Researcher: The target is a thiol:disulfide interchange protein from Cytophagales, possibly just one domain of it, and the binder is a 63-residue minibinder.

Target sequence: MKYIYLLTLCTLLMAGCVTNEKSDLEKIELKALNGTTINMSDYKNKIVFINFWATWCKPCIQEMPTIAKAMEQLKDEDVVFLFPSNESVDLIQGFKERRSFDFNYVQAQNMEALNIMALPTTFIFDKSGKLQFSEAGFRDWSKPENIFLITNKTTNP

Starting design: DDDDYYYFNVMENSEDAKDLDDDWDEFDEEVIYEDENKRIVEVYASNKDGERKRVGRTIYIKQ

Here is the predicted structure of the unmutated complex.
Amino acid sequence: MKYIYLLTLCTLLMAGCVTNEKSDLEKIELKALNGTTINMSDYKNKIVFINFWATWCKPCIQEMPTIAKAMEQLKDEDVVFLFPSNESVDLIQGFKERRSFDFNYVQAQNMEALNIMALPTTFIFDKSGKLQFSEAGFRDWSKPENIFLITNKTTNP
Amino acid sequence: DDDDYYYFNVMENSEDAKDLDDDWDEFDEEVIYEDENKRIVEVYASNKDGERKRVGRTIYIKQ
Repeated sequence: MKYIYLLTLCTLLMAGCVTNEKSDLEKIELKALNGTTINMSDYKNKIVFINFWATWCKPCIQEMPTIAKAMEQLKDEDVVFLFPSNESVDLIQGFKERRSFDFNYVQAQNMEALNIMALPTTFIFDKSGKLQFSEAGFRDWSKPENIFLITNKTTNP
Repeated sequence: DDDDYYYFNVMENSEDAKDLDDDWDEFDEEVIYEDENKRIVEVYASNKDGERKRVGRTIYIKQ
């Protein structure tokens, strides 16, 4: 009679499940306007400010000058600003060419899966990729209290 | 009057918005609901040929 039992294969499968966890930031699926996939893990160790918008969204467009002012105030801070729209690249590119903002315009791939139902929507992720802020609606991002929302999320690496 | 509101828009009709190209660069709003605390407008895009499509809604809520 053989009494040999091999359990090592089950242990390997358990290890695989542990390695599949994504950070909150890595759940965002974006493409550059040239069609290349953006690897969100490249932004680890940075605060990530993501502003979801659309070309037809008047409050989004009215908010953009306030974000440009915030970006200037934060130029020496380790903050990445991304501006995803789920529209066609042609629409996003046309908007970019008609505006003077030096924004990182990108295409969102999974806004519905993220349950983004209103625009503008702003997400702020800390340096560990954890979601610290999520709100819809217009906000004057140049105001001191809103600058603190962006920078005060750095205490948990 | 608009200075007294914060507002956001709802992407409830993204199907029409995804068919737009950069010729659709004129936008207008039609009020569909208004009371003392809230105004809801529908947002329309127009192209150079005079076609007009509903692309979304803006909800103004009095602060």

How does this design sit on the target?

Modeller: It has no reliably predicted placement. All the structures and outcomes here are computed, and none has been tested experimentally. Each mutant of the binder is compared with the reference, the best design so far, beginning with this one.

Researcher: What do Phe8Val, Ala17Ser and Glu29Tyr do together?

Modeller: They are disfavored by the calculation. Neither design has a dependable pose, so contacts cannot explain the difference.

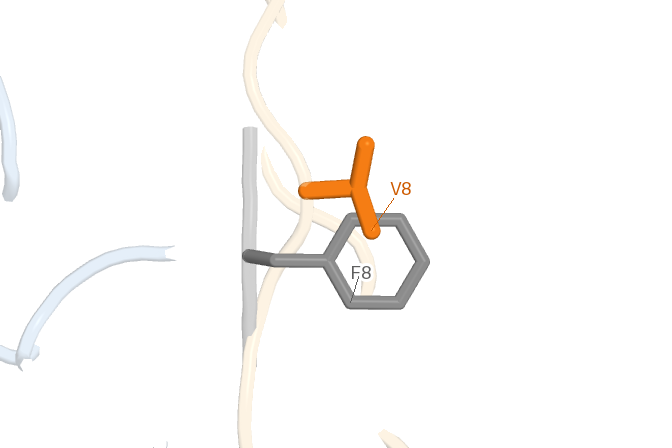
Phe8Val, with the old binder laid onto the new pose and no target residue near enough to draw; close-ups show old side chains gray, new ones orange and target residues blue. Dashes in these pictures mark polar contacts in a single prediction; the text counts only contacts that most of the models share.

Researcher: And Asn9Met, in the first strand?

Modeller: It comes out ahead in the prediction and becomes the reference. A defined pose appears, with Met9 lying against the target's Trp56, Cys57 and Pro59 and making a backbone hydrogen bond with its Leu119. A flexible, nonpolar side chain probably suits that hydrophobic patch better than a short amide.

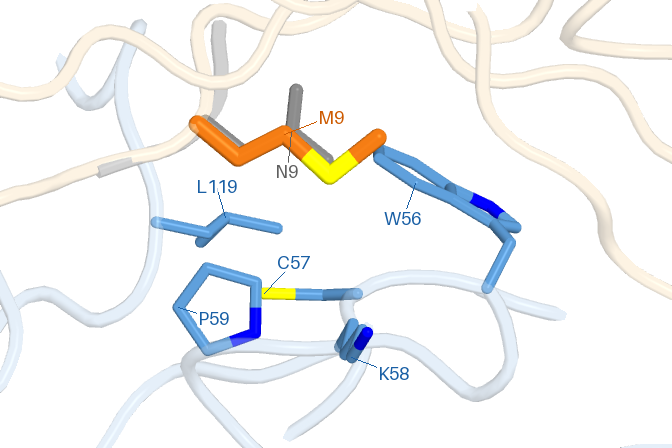
Asn9Met with target Trp56, Cys57, Lys58, Pro59 and Leu119.

Researcher: What about Tyr7Trp, Met11Ile and Phe27Trp?

Modeller: That mutant comes out behind. Binder Tyr7 and Met11 pair backbone to backbone with target Phe138 and Met117, respectively, but their replacements lose those bonds and only graze the surface. Trp27 keeps contact with target Trp56. The loosened backbone pairing may be the cost, though no single mutation can be blamed.

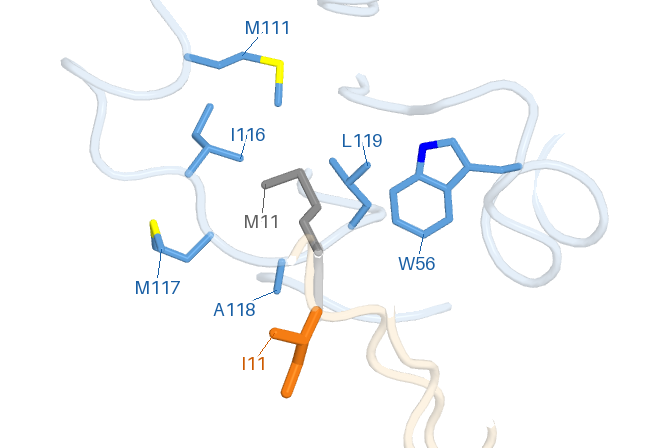
Met11Ile with target Trp56, Met111, Ile116, Met117, Ala118 and Leu119.

Researcher: How do Asp22Ala, Phe27Ile and Thr58Gln fare?

Modeller: The calculation disfavors them, and the pose becomes uncertain. In the reference, binder Phe27 rests on target Trp56 and binder Thr58 on target Pro59, while binder Asp22 is peripheral. Disturbing either packing contact could matter.

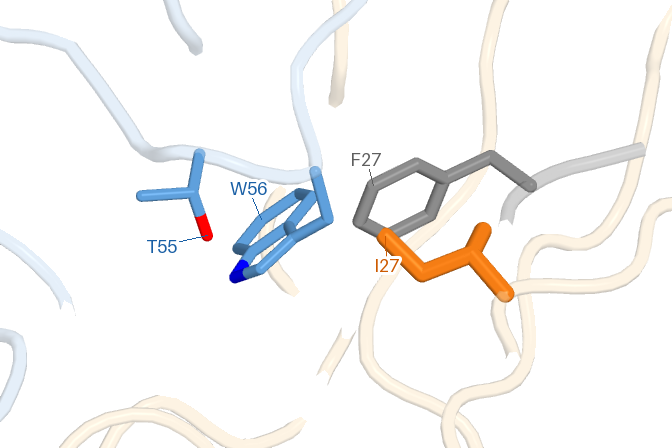
Phe27Ile with target Thr55 and Trp56.

Researcher: Suppose we take Met9Leu, Lys18Asn and Glu29Gln.

Modeller: The mutant falls far behind, with no trustworthy pose. Branched leucine may fit poorly where binder Met9 lies, and asparagine cannot keep binder Lys18's salt bridge to target Glu112. Binder Glu29, which only brushes target Lys58, also loses its charge.

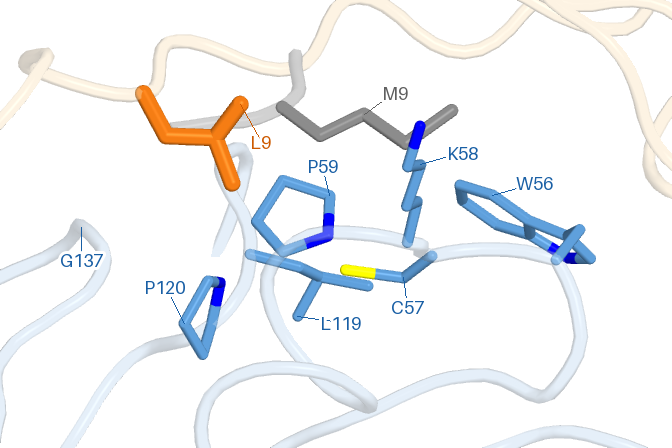
Met9Leu laid onto the earlier design's pose, with target Trp56, Cys57, Pro59 and Leu119 among the residues drawn.

Researcher: And Phe8Tyr, Lys18Tyr, Asp21Arg and Phe27Trp?

Modeller: They are strongly disfavored, and the binder has no clear placement. Tyrosine at binder position 18 cannot form the salt bridge to target Glu112, and position 27 gains bulk beside target Trp56. The other two sites make only glancing contact in the reference. The cause remains open.

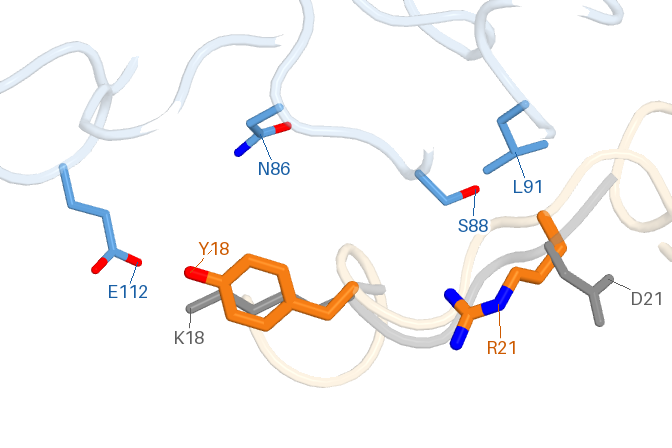
Lys18Tyr and Asp21Arg laid onto the earlier design's pose, with target Asn86, Ser88, Leu91 and Glu112.

Researcher: What happens with Tyr6Lys, Leu20Asn, Phe27Pro and Glu29Gln?

Modeller: This set comes out behind, without a settled pose. It removes binder Tyr6, which hydrogen-bonds to the backbone of target Ala136, along with binder Leu20 and Phe27, which both lean on target Trp56. Proline may also disrupt the binder's second strand.

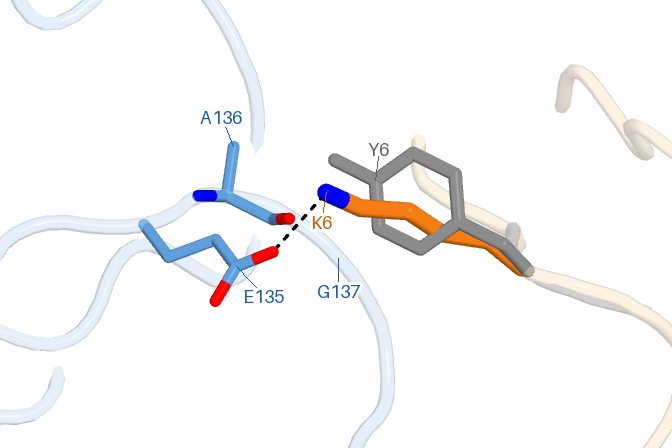
Tyr6Lys with target Glu135, Ala136 and Gly137.

Researcher: How about Tyr7Phe, Asp22Ser, Phe27Leu and Val55Ile?

Modeller: The calculation disfavors them. Binder Leu27 and Ile55 still reach target Trp56. Phe7 keeps its packing but, lacking a hydroxyl, loses the hydrogen bond to target Gln62, and binder Tyr6 slips off target Ala136. Those losses may outweigh the packing gained by binder Phe8 and Leu20.

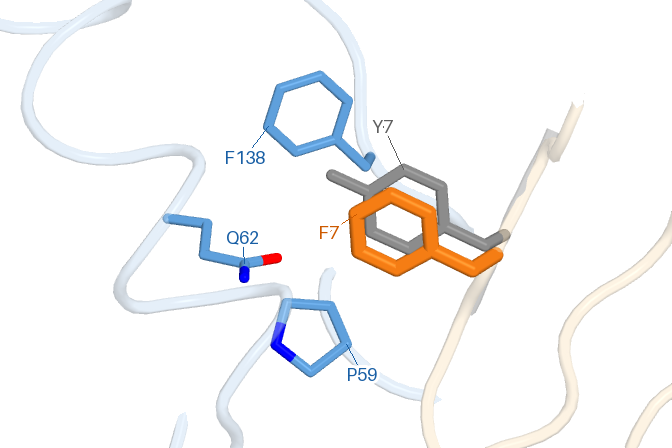
Tyr7Phe with target Pro59, Gln62 and Phe138.

Researcher: What of Asn13Asp, Ala17Lys, Asp22Pro and Ser46Lys?

Modeller: They come out ahead, and all join the reference. Binder Lys17, in the helix, reaches target Trp56, which alanine did not. In the following loop, Pro22 settles against target Leu91, which aspartate only skimmed, and its backbone hydrogen-bonds to target Arg98. Proline may steady the loop while supplying a nonpolar surface. Binder Asp25 also gains a salt bridge to target Arg99. Asp13 and Lys46 make no lasting contact, and the credit belongs to the group.

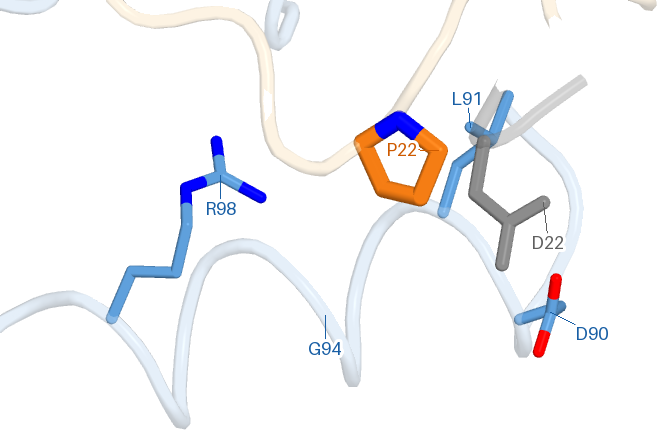
Asp22Pro with target Asp90, Leu91, Gly94 and Arg98.

Researcher: And Phe8Tyr with Asp19Glu?

Modeller: The pair is disfavored. Either ring at binder position 8 rests on target Ala118, and position 19 stays off the interface. Elsewhere, binder Asp25 loses its salt bridge and Phe27 leaves target Lys58, for no evident local reason.

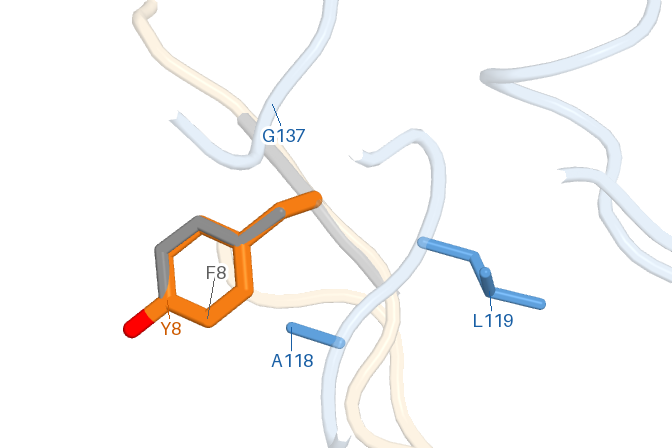
Phe8Tyr with target Ala118, Leu119 and Gly137.

Researcher: What do Met11Val and Val55Leu give?

Modeller: A mutant that comes out behind. Binder Val11 keeps the backbone bond to target Met117 but no longer reaches target Met111 or Ile116. Binder Leu55 only grazes target Trp56, where valine sat snugly, and Phe27 loses target Ile61. Thinner hydrophobic packing is a plausible cause.

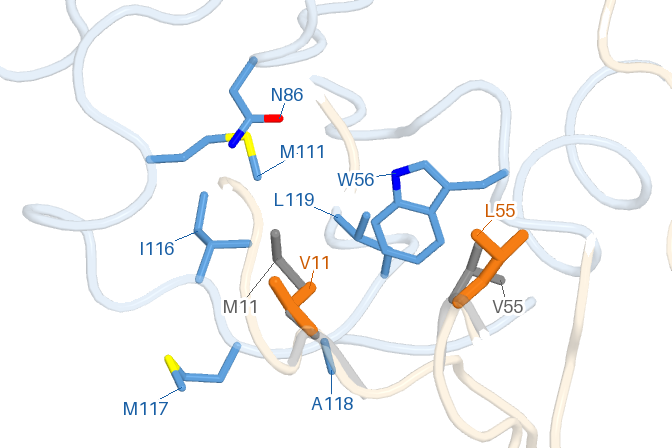
Met11Val and Val55Leu, with target residues including Trp56, Met111, Ile116 and Met117.

Researcher: Where do Asp2Glu, Asp21Thr and Arg54Tyr land?

Modeller: Ahead in the prediction, so they are carried forward. Binder positions 2 and 54 have no steady contact, and Thr21 skims target Leu91 as aspartate did. Binder Pro22 adds packing on target Gly94, while Asp25 loses its bridge to target Arg99. The contacts do not clearly explain the gain.

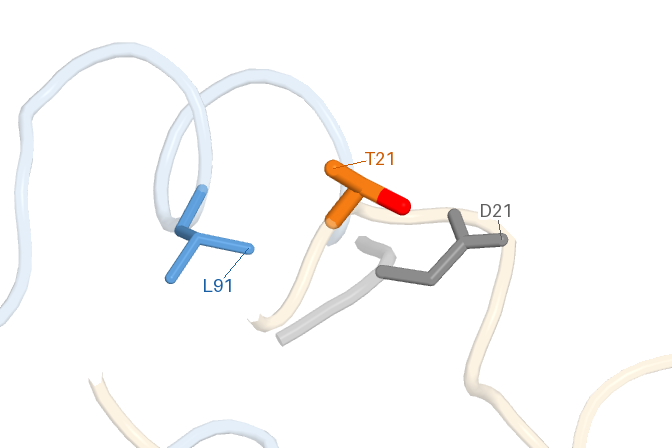
Asp21Thr with target Leu91.

Researcher: And Pro22Glu with Glu29Tyr?

Modeller: These are heavily disfavored, leaving no reliable pose. The binder gives up both the proline nestled against target Leu91 and Gly94 and the acid that, in this reference, forms a salt bridge with target Lys58. Either could be responsible.

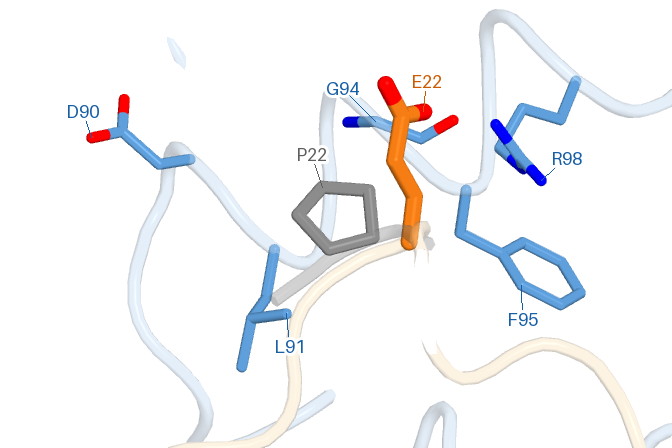
Pro22Glu laid onto the earlier design's pose, with target Asp90, Leu91, Gly94, Phe95 and Arg98.

Researcher: What does Phe8Tyr do alone?

Modeller: It comes out about level, so the reference keeps Phe8. Both rings lie on target Ala118, and the hydroxyl appears to add nothing. That points toward Asp19Glu in the earlier pair, although the reference has since changed.

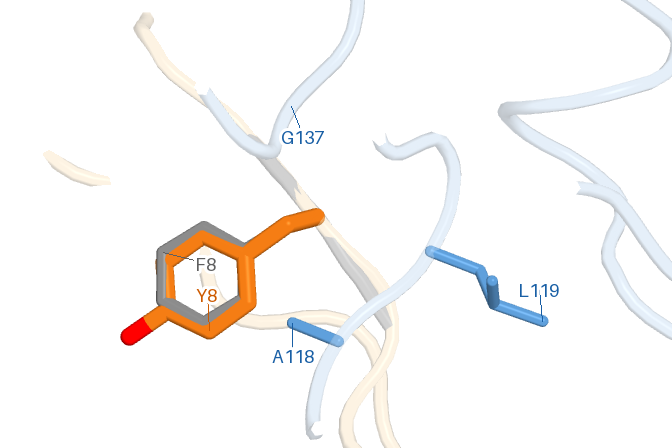
Phe8Tyr with target Ala118, Leu119 and Gly137.

Researcher: How about Phe8Val, Met9Gln, Leu20Ile and Pro22Asp?

Modeller: They come out far behind. Binder Val8 actually touches more of the target, and Gln9 keeps methionine's contacts while adding hydrogen bonds to the backbone of target Trp56 and Lys58. However, binder Ile20 loses its hold on target Trp56, and both it and Asp22 loosen from target Leu91. The extra bonds may not repay that lost packing or the burial of a polar amide.

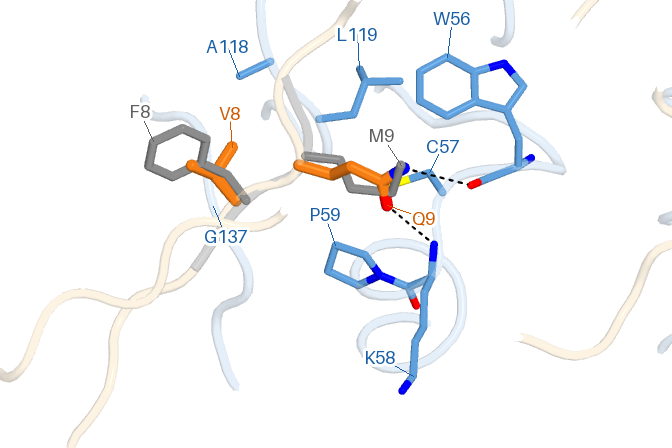
Met9Gln and Phe8Val, with target residues including Trp56, Cys57, Lys58, Pro59 and Ala118.

Researcher: What about Trp24Tyr and Glu29Asp?

Modeller: The calculation favors them, and both enter the reference. Binder Asp29 keeps the packing and salt bridge with target Lys58 using a shorter side chain, which may have less freedom to lose on pairing. Position 24 stays clear of the target, and binder Met11 even loses target Met111 and Ile116, so the contacts leave the gain unexplained.

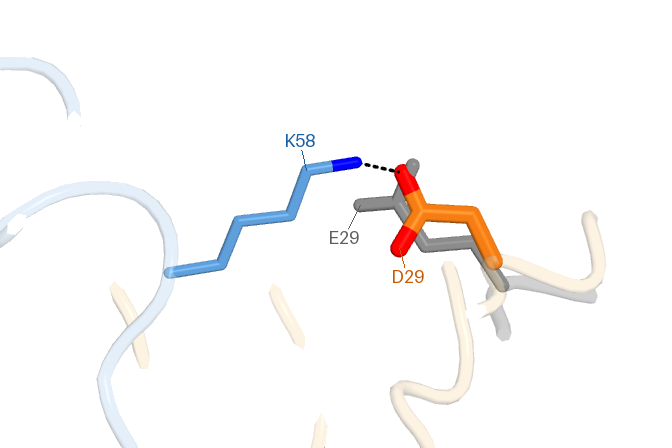
Glu29Asp with target Lys58.

Researcher: And Tyr7Trp, Val10Ile and Lys17Ser?

Modeller: That mutant is strongly disfavored. Binder Trp7 spreads onto target Lys58 and Gln62, and position 10 remains marginal, but short Ser17 hardly reaches target Trp56. Binder Pro22 also loses target Gly94 and Arg98, and Met11 loses target Ala118. A wider contact at one spot may come at the expense of the overall fit.

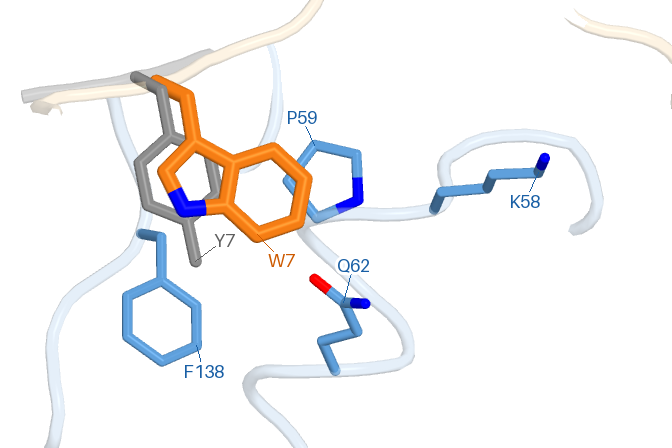
Tyr7Trp with target Lys58, Pro59, Gln62 and Phe138.

Researcher: Which design is best overall?

Modeller: The reference that took on Trp24Tyr and Glu29Asp. It comes out far ahead of the start, with a confidently predicted interface.

Final design: DEDDYYYFMVMEDSEDKKDLTPDYDEFDDEVIYEDENKRIVEVYAKNKDGERKYVGRTIYIKQ

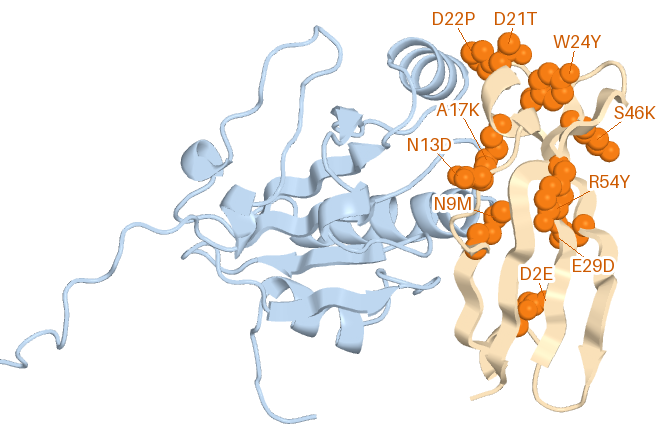
The whole final complex, with the target pale blue, the binder pale orange and side chains that differ from the start as orange spheres.

Researcher: So what does this target want from a binder?

Modeller: The predictions favor backbone pairing, with binder Tyr7, Met9 and Met11 bonded to target Phe138, Leu119 and Met117, respectively. Methionine at position 9, against target Trp56, Cys57 and Pro59, is the only gain traced to a single mutation. Nearby, binder Tyr6 hydrogen-bonds to target Ala136, and position 8 accepts phenylalanine or tyrosine.

They also favor surrounding target Trp56 with nonpolar surface, supplied by binder Met9, Met11, Leu20, Phe27, Val55 and the long side chain of Lys17. Around that center, binder Pro22 fits against target Leu91 and Gly94, while acids at binder positions 25 and 29 meet target Arg98 and Lys58.

The predictions argue against tryptophan at binder position 7, leucine or glutamine at 9, beta-branched residues at 11, replacing Leu20 or Phe27, swapping Pro22 for an acid, and removing the charge at 29. Each of those appears only alongside other mutations, so they are cautions rather than isolated effects.